# Designing a nanobody against a DUF4406 domain-containing protein

A helical surface that mixes charged and nonpolar side chains poses a chemical problem: a binder must cover the greasy parts without leaving a buried charge unpaired. The target here, a DUF4406 domain-containing protein from uncultured Selenomonas sp., presents such a surface.

Target sequence: MKKYYLSHPYTGNETENIASARRKKVMIQASCTDALVINPLDFFLGIDEVLTHAEVMEKAIFLLKDCDAMILCAGWQDSKGCQEEDVYAKENGIGVIPFSKWDMGACS

The binder is a 116-residue nanobody, with three variable loops (CDR1, CDR2 and CDR3) on a framework.

Starting sequence: EVQLVESGGGLVQAGGSLRLFCAASGFTFSSYYMAWLRQAPGKRREWVALIDPAGNTLYADSVKDRFTISRDNAKNTVSLQMNSLKPEDTAIYFCARVDLSGNFLWGQGTQVTVSS

Structure prediction before any mutation:
Amino acid sequence: MKKYYLSHPYTGNETENIASARRKKVMIQASCTDALVINPLDFFLGIDEVLTHAEVMEKAIFLLKDCDAMILCAGWQDSKGCQEEDVYAKENGIGVIPFSKWDMGACS
Amino acid sequence: EVQLVESGGGLVQAGGSLRLFCAASGFTFSSYYMAWLRQAPGKRREWVALIDPAGNTLYADSVKDRFTISRDNAKNTVSLQMNSLKPEDTAIYFCARVDLSGNFLWGQGTQVTVSS
């Protein structure tokens, strides 16, 4: 069973970004029944009242490090969190797949 | 009993249009994500469109601007308007109910065939 990490922007439009990430996670998971899609925003809702950005990112990277690939969502170029995840993935040999490419049957 | 029943499939010429319907019963329809997926011969099932409980949508890039998903919570129906159809759109189309964890229930599907 493969594990895929969803890298989605959060800061600046948090309510919409959470909803958007959930739609993308749900769609990928429904099309890939023999894989697990990990949406870190489902784990970290509201936690920025308790943890710093660095502490949240440390936990996000903990999830990412064991994934088979990362799905990178639109808007990542303006997202500090997505940029950090992209750097980590590239430095650690985790394949990076744009969300649009994923929706063309990348589950195989 | 939870049921999803698709209809509206058929044979259409390239460039044509079809509208698919999905009738849902046996659950609180307005609380779920609803989706259309499709499966072409010899391929894995792929997503087409999703609509959340609030009515916001997400489309696969291959169908964006050609297909429109909509829901009618009063009638417990989901529809898919398909315009500018291409032979590559030929597939069995499935309506699906999806929860936040990505667990889904789907119907039997309806065949769409687009001839060149």

Numbering runs sequentially along each chain and follows no antibody scheme. Nothing here is measured; every structure and every effect on binding is a model's prediction. Each trial modifies the best design so far, called the parent.

Trial 1. V98F, in CDR3, is predicted to reduce affinity. Neither the starting design nor this bulkier, aromatic variant settles into a reliable position on the target, so contacts cannot explain the difference. Val98 stays.

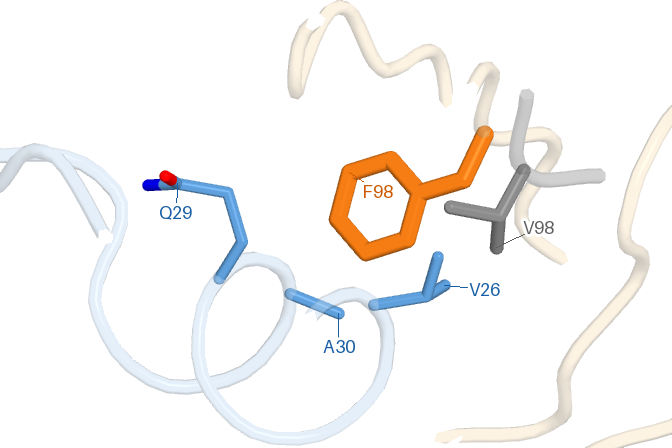
V98F with target Val26, Gln29 and Ala30, showing the old side chain in gray, the new one in orange and target residues in blue. Dashes in these pictures mark polar contacts in a single prediction; the discussion ignores those that don't recur across predictions.

Trial 2. If T57P in CDR2 and L100I in CDR3 are made together, predicted binding is far better. A defined complex emerges, in which the Pro57 backbone hydrogen-bonds to target Arg23 and Ile100 grazes target Lys25 and Val26. Proline may help by restricting the loop's shape, but this trial cannot divide the credit. Both substitutions enter the parent.

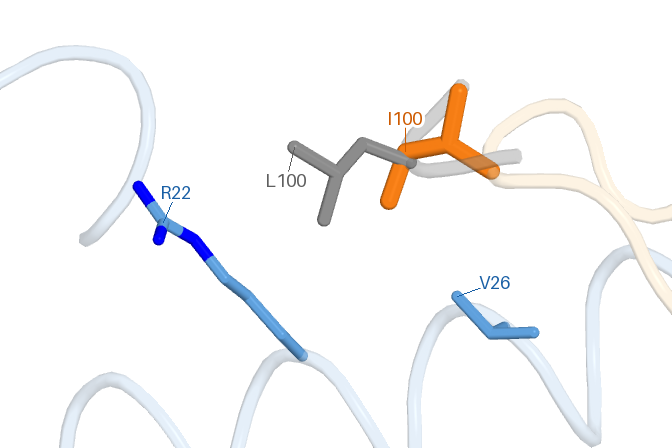
L100I with target Arg22 and Val26.

Trial 3. For the L50Y variant, in CDR2, the modelled strength of binding shrinks sharply. Leu50 rests against target Arg23 and Met27, whereas the tyrosine variant cannot be placed reliably. The larger, rigid ring probably crowds a space that suits leucine, which is kept.

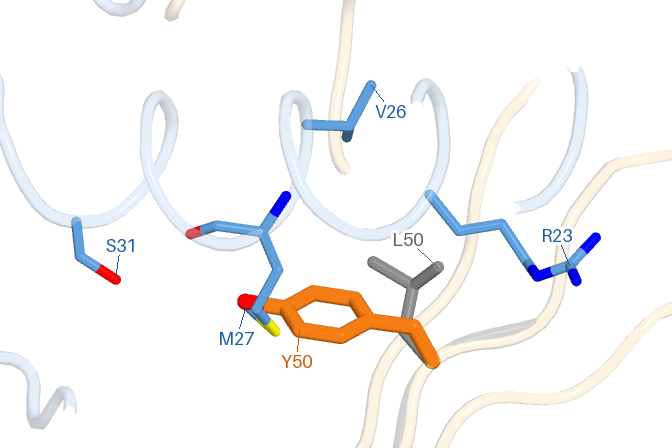
L50Y laid onto the parent's pose, with target Arg23, Val26, Met27 and Ser31.

Trial 4. F104Q, in CDR3, is expected to improve binding. Phe104 lies against target Met27 and Ala30; glutamine keeps the Ala30 contact and adds a hydrogen bond to that residue's backbone, which a phenyl ring cannot supply. Elsewhere, binder Trp47 trades target Phe99 for Ala30, binder Leu58 gains target Met27, and binder Leu37 leaves target Met104. The gain may reflect both the new bond and this repacking. Gln104 is carried forward.

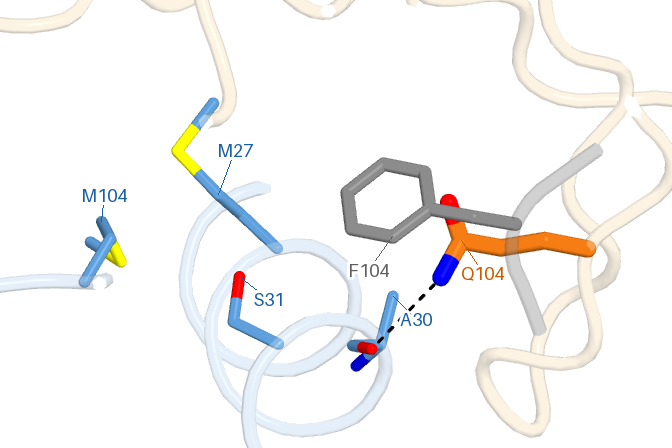
F104Q with target Met27, Ala30, Ser31 and Met104.

Trial 5. The prediction for L58Y, in CDR2, is a large loss of binding. Leu58 nestles among target Arg23, Lys24, Met27 and Phe99, where even the charged residues offer hydrocarbon stems for packing. With tyrosine, no dependable arrangement appears, suggesting that a long, flat side chain fits poorly. Leu58 stays.

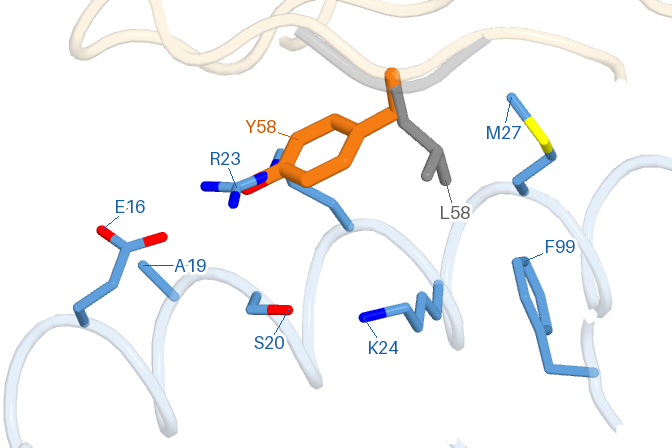
L58Y laid onto the parent's pose, with target residues including Arg23, Lys24, Met27 and Phe99.

Trial 6. Y33T in CDR1 with P57W in CDR2 is a large loss for computed binding. In the parent, Tyr33 covers target Arg23 and Val26, while Pro57 by now only brushes Arg23. The variant has no well-defined placement. Removing the tyrosine ring, replacing proline with a bulky indole, or both could be responsible. Neither substitution is kept.

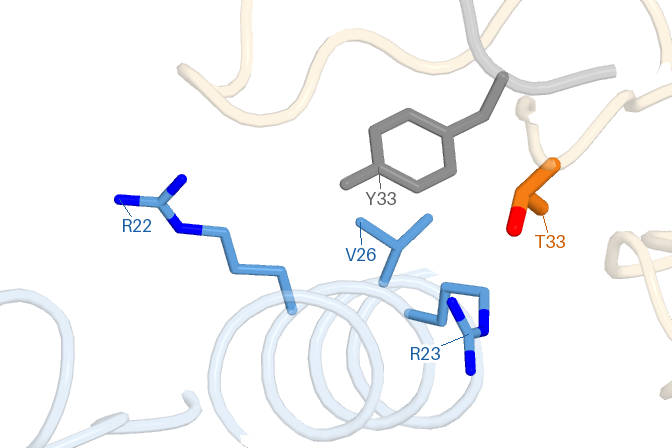
Y33T with target Arg22, Arg23 and Val26.

Trial 7. L58Q in CDR2 with D99L in CDR3 is predicted to reduce affinity greatly. Gln58 still meets target Arg23 and Lys24 but loses Met27 and Phe99, the leucine's nonpolar partners. Binder residue 99 exchanges a faint contact with target Val26 for one with Ala30. Binder Pro57 regains its backbone bond to target Arg23, while binder Ile100 loses its backbone bond to target Lys25 and leans on Gln29. Lost hydrophobic packing is a plausible cause, although neither substitution is tested alone. The parent stands.

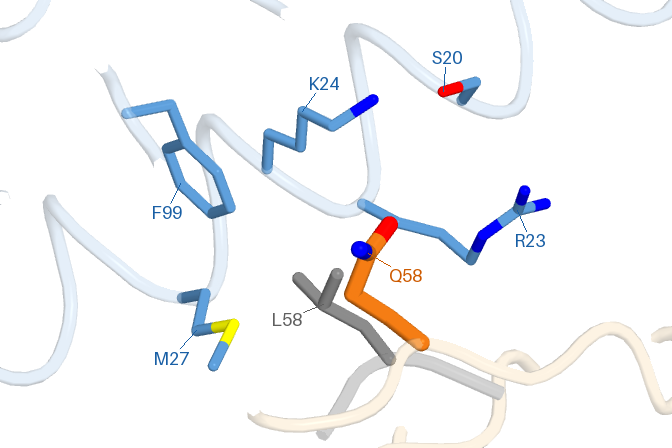
L58Q with target Ser20, Arg23, Lys24, Met27 and Phe99.

Trial 8. If P57T restores the original CDR2 threonine, predicted binding is poorer. Both residues only skim target Arg23, while binder Trp47 loses target Ala30 and binder Leu37 regains target Met104. This reversal isolates a benefit from proline, probably through loop shape more than direct contact. Pro57 stays.

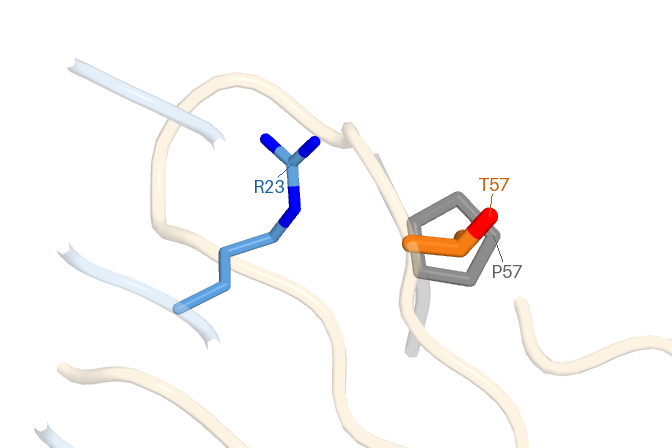
P57T with target Arg23.

Trial 9. For the variant with Y33F in CDR1 and D52N in CDR2, modelled binding strength falls steeply. The parent's Asp52 forms a salt bridge with target Arg23, against which binder Tyr33 also lies. The substitutions roughly preserve shape but remove a hydroxyl and a negative charge, and the nanobody no longer docks convincingly. Losing the salt bridge is a likely explanation, though the hydroxyl may matter too. Both are discarded.

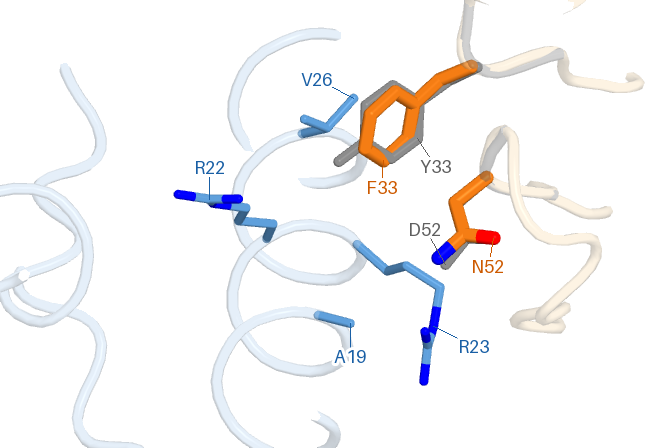
Y33F and D52N laid onto the parent's pose, with target Ala19, Arg22, Arg23 and Val26.

Trial 10. N56G, in CDR2, is expected to improve binding. Asn56 makes only glancing contact with target Glu16 and Arg23. Glycine keeps a light touch on Arg23, and its neighbour Pro57 recovers the backbone hydrogen bond to that arginine. Glycine allows backbone angles that strain other residues, which may let the loop sit more favorably. Gly56 joins the parent.

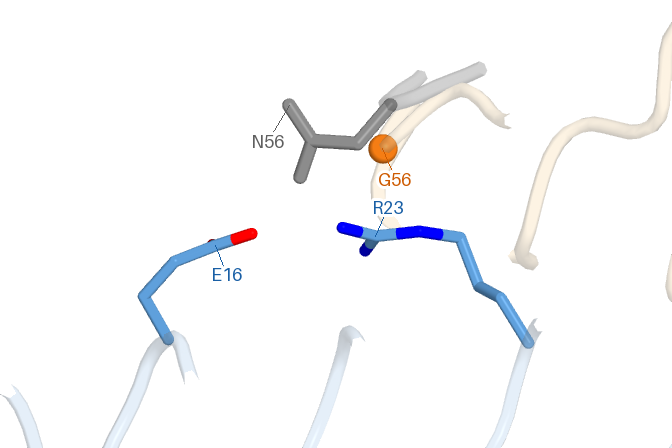
N56G with target Glu16 and Arg23.

Trial 11. The prediction for S31D in CDR1 with S101G in CDR3 is essentially no change in binding. Binder residue 31 has no lasting target contact in either form, and residue 101 just grazes target Gln29 in both. The parent is retained.

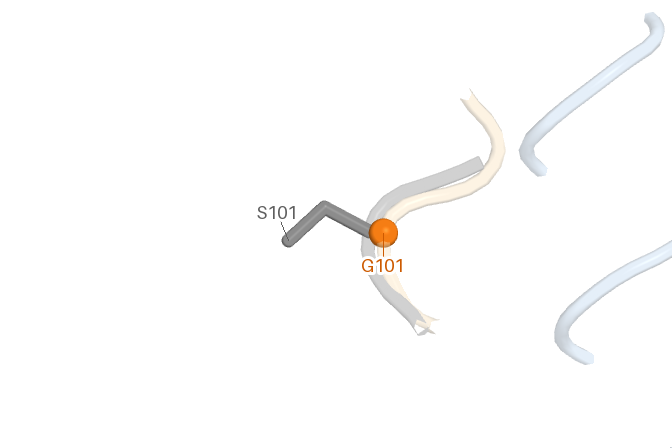
S101G, with no target residue close enough to be drawn.

Trial 12. S101G alone is about neutral for computed binding. The faint contact with target Gln29 survives removal of the side chain, suggesting that the serine hydroxyl contributes little. Ser101 stays.

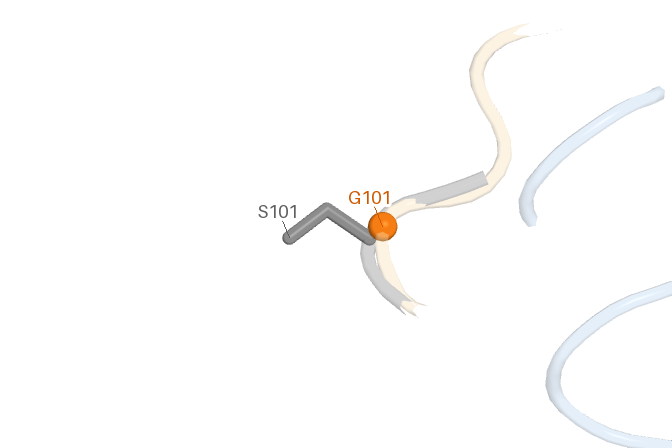
S101G, with no target residue near enough to appear.

Trial 13. S31D alone is predicted to be roughly affinity-neutral. Neither serine nor aspartate engages the target steadily, so the added charge apparently finds no partner. The two single substitutions also argue against opposing effects cancelling in trial 11. Ser31 stays.

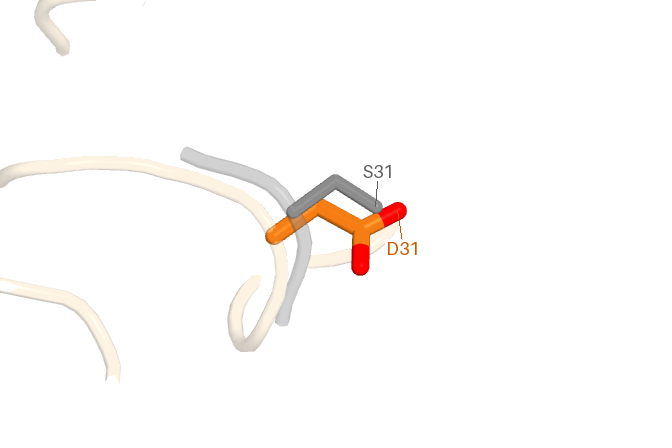
S31D, with no target residue close enough to be drawn.

Trial 14. If P53Q is made in CDR2, predicted binding is comparable. Neither residue holds a contact with the target, despite sitting next to binder Asp52. Binder Val98 loses its packing against target Val26, at no evident net cost. The parent is unchanged.

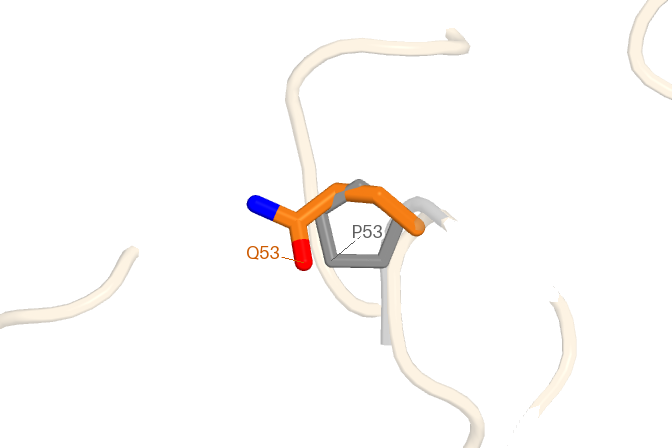
P53Q, with no target residue near enough to appear.

Trial 15. For the G102Y variant, in CDR3, modelled binding persists at about the same strength. Gly102 lightly touches target Val26, Gln29 and Ala30; tyrosine hydrogen-bonds to Gln29 and lies against it and target Thr33. However, binder Gln104 loses its packing with target Ala30, which may offset the additions. Gly102 stays.

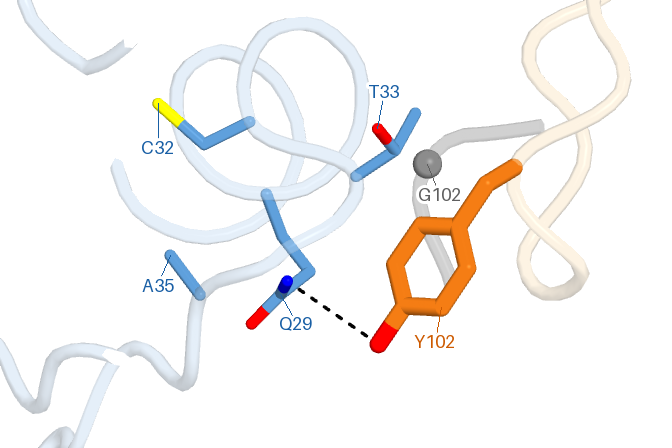
G102Y, with the parent laid onto the variant's pose, beside target Gln29, Cys32, Thr33 and Ala35.

Trial 16. Y33N, in CDR1, is expected to weaken binding. Tyrosine spans target Arg23 and Val26, whereas the short, polar asparagine scarcely reaches Val26. Renewed contact between binder Leu37 and target Met104 apparently fails to compensate for the missing ring. Tyr33 stays.

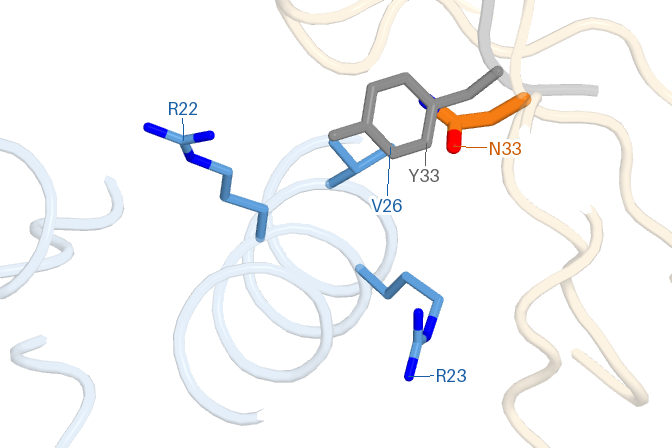
Y33N with target Arg22, Arg23 and Val26.

The best design overall comes from trial 10 and carries N56G, T57P, L100I and F104Q. It is predicted to bind far better than the start, with moderate confidence in its interface.

Final sequence: EVQLVESGGGLVQAGGSLRLFCAASGFTFSSYYMAWLRQAPGKRREWVALIDPAGGPLYADSVKDRFTISRDNAKNTVSLQMNSLKPEDTAIYFCARVDISGNQLWGQGTQVTVSS

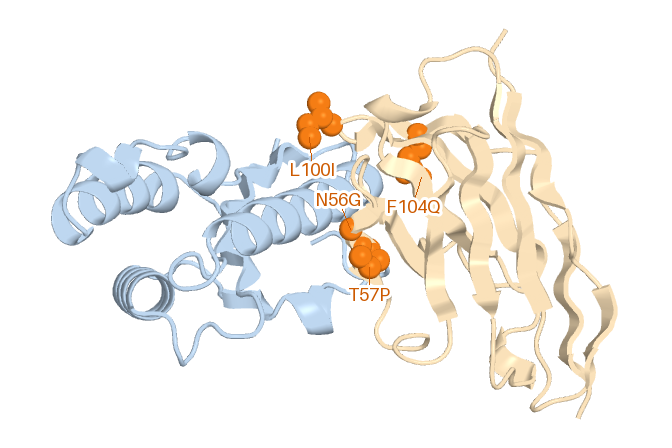
The final complex, with the target in pale blue, the binder in pale orange and side chains that differ from the start as orange spheres.

The predictions favor a binder that surrounds target Arg23 and covers the nonpolar Val26 and Met27 beside it. On the binder, that means an aromatic ring at 33, probably an acid at 52 for the salt bridge, and leucines at 50 and 58. Framework Trp47 extends the packing over target Met27 and Met104. In CDR3, Val98 meets target Val26, the Ile100 backbone bonds to target Lys25, and glutamine at 104 supplies a hydrogen bond to the backbone of target Ala30. Glycine at 56 and proline at 57 are preferred, apparently for the shape they give CDR2.

The substitutions tried at binder positions 31, 53, 101 and 102 make little predicted difference. The predictions argue against tyrosine at 50 or 58, a small polar residue at 33 and replacing Pro57. On the less certain evidence of paired substitutions, they also disfavor a polar side chain at 58 and removing the charge at 52.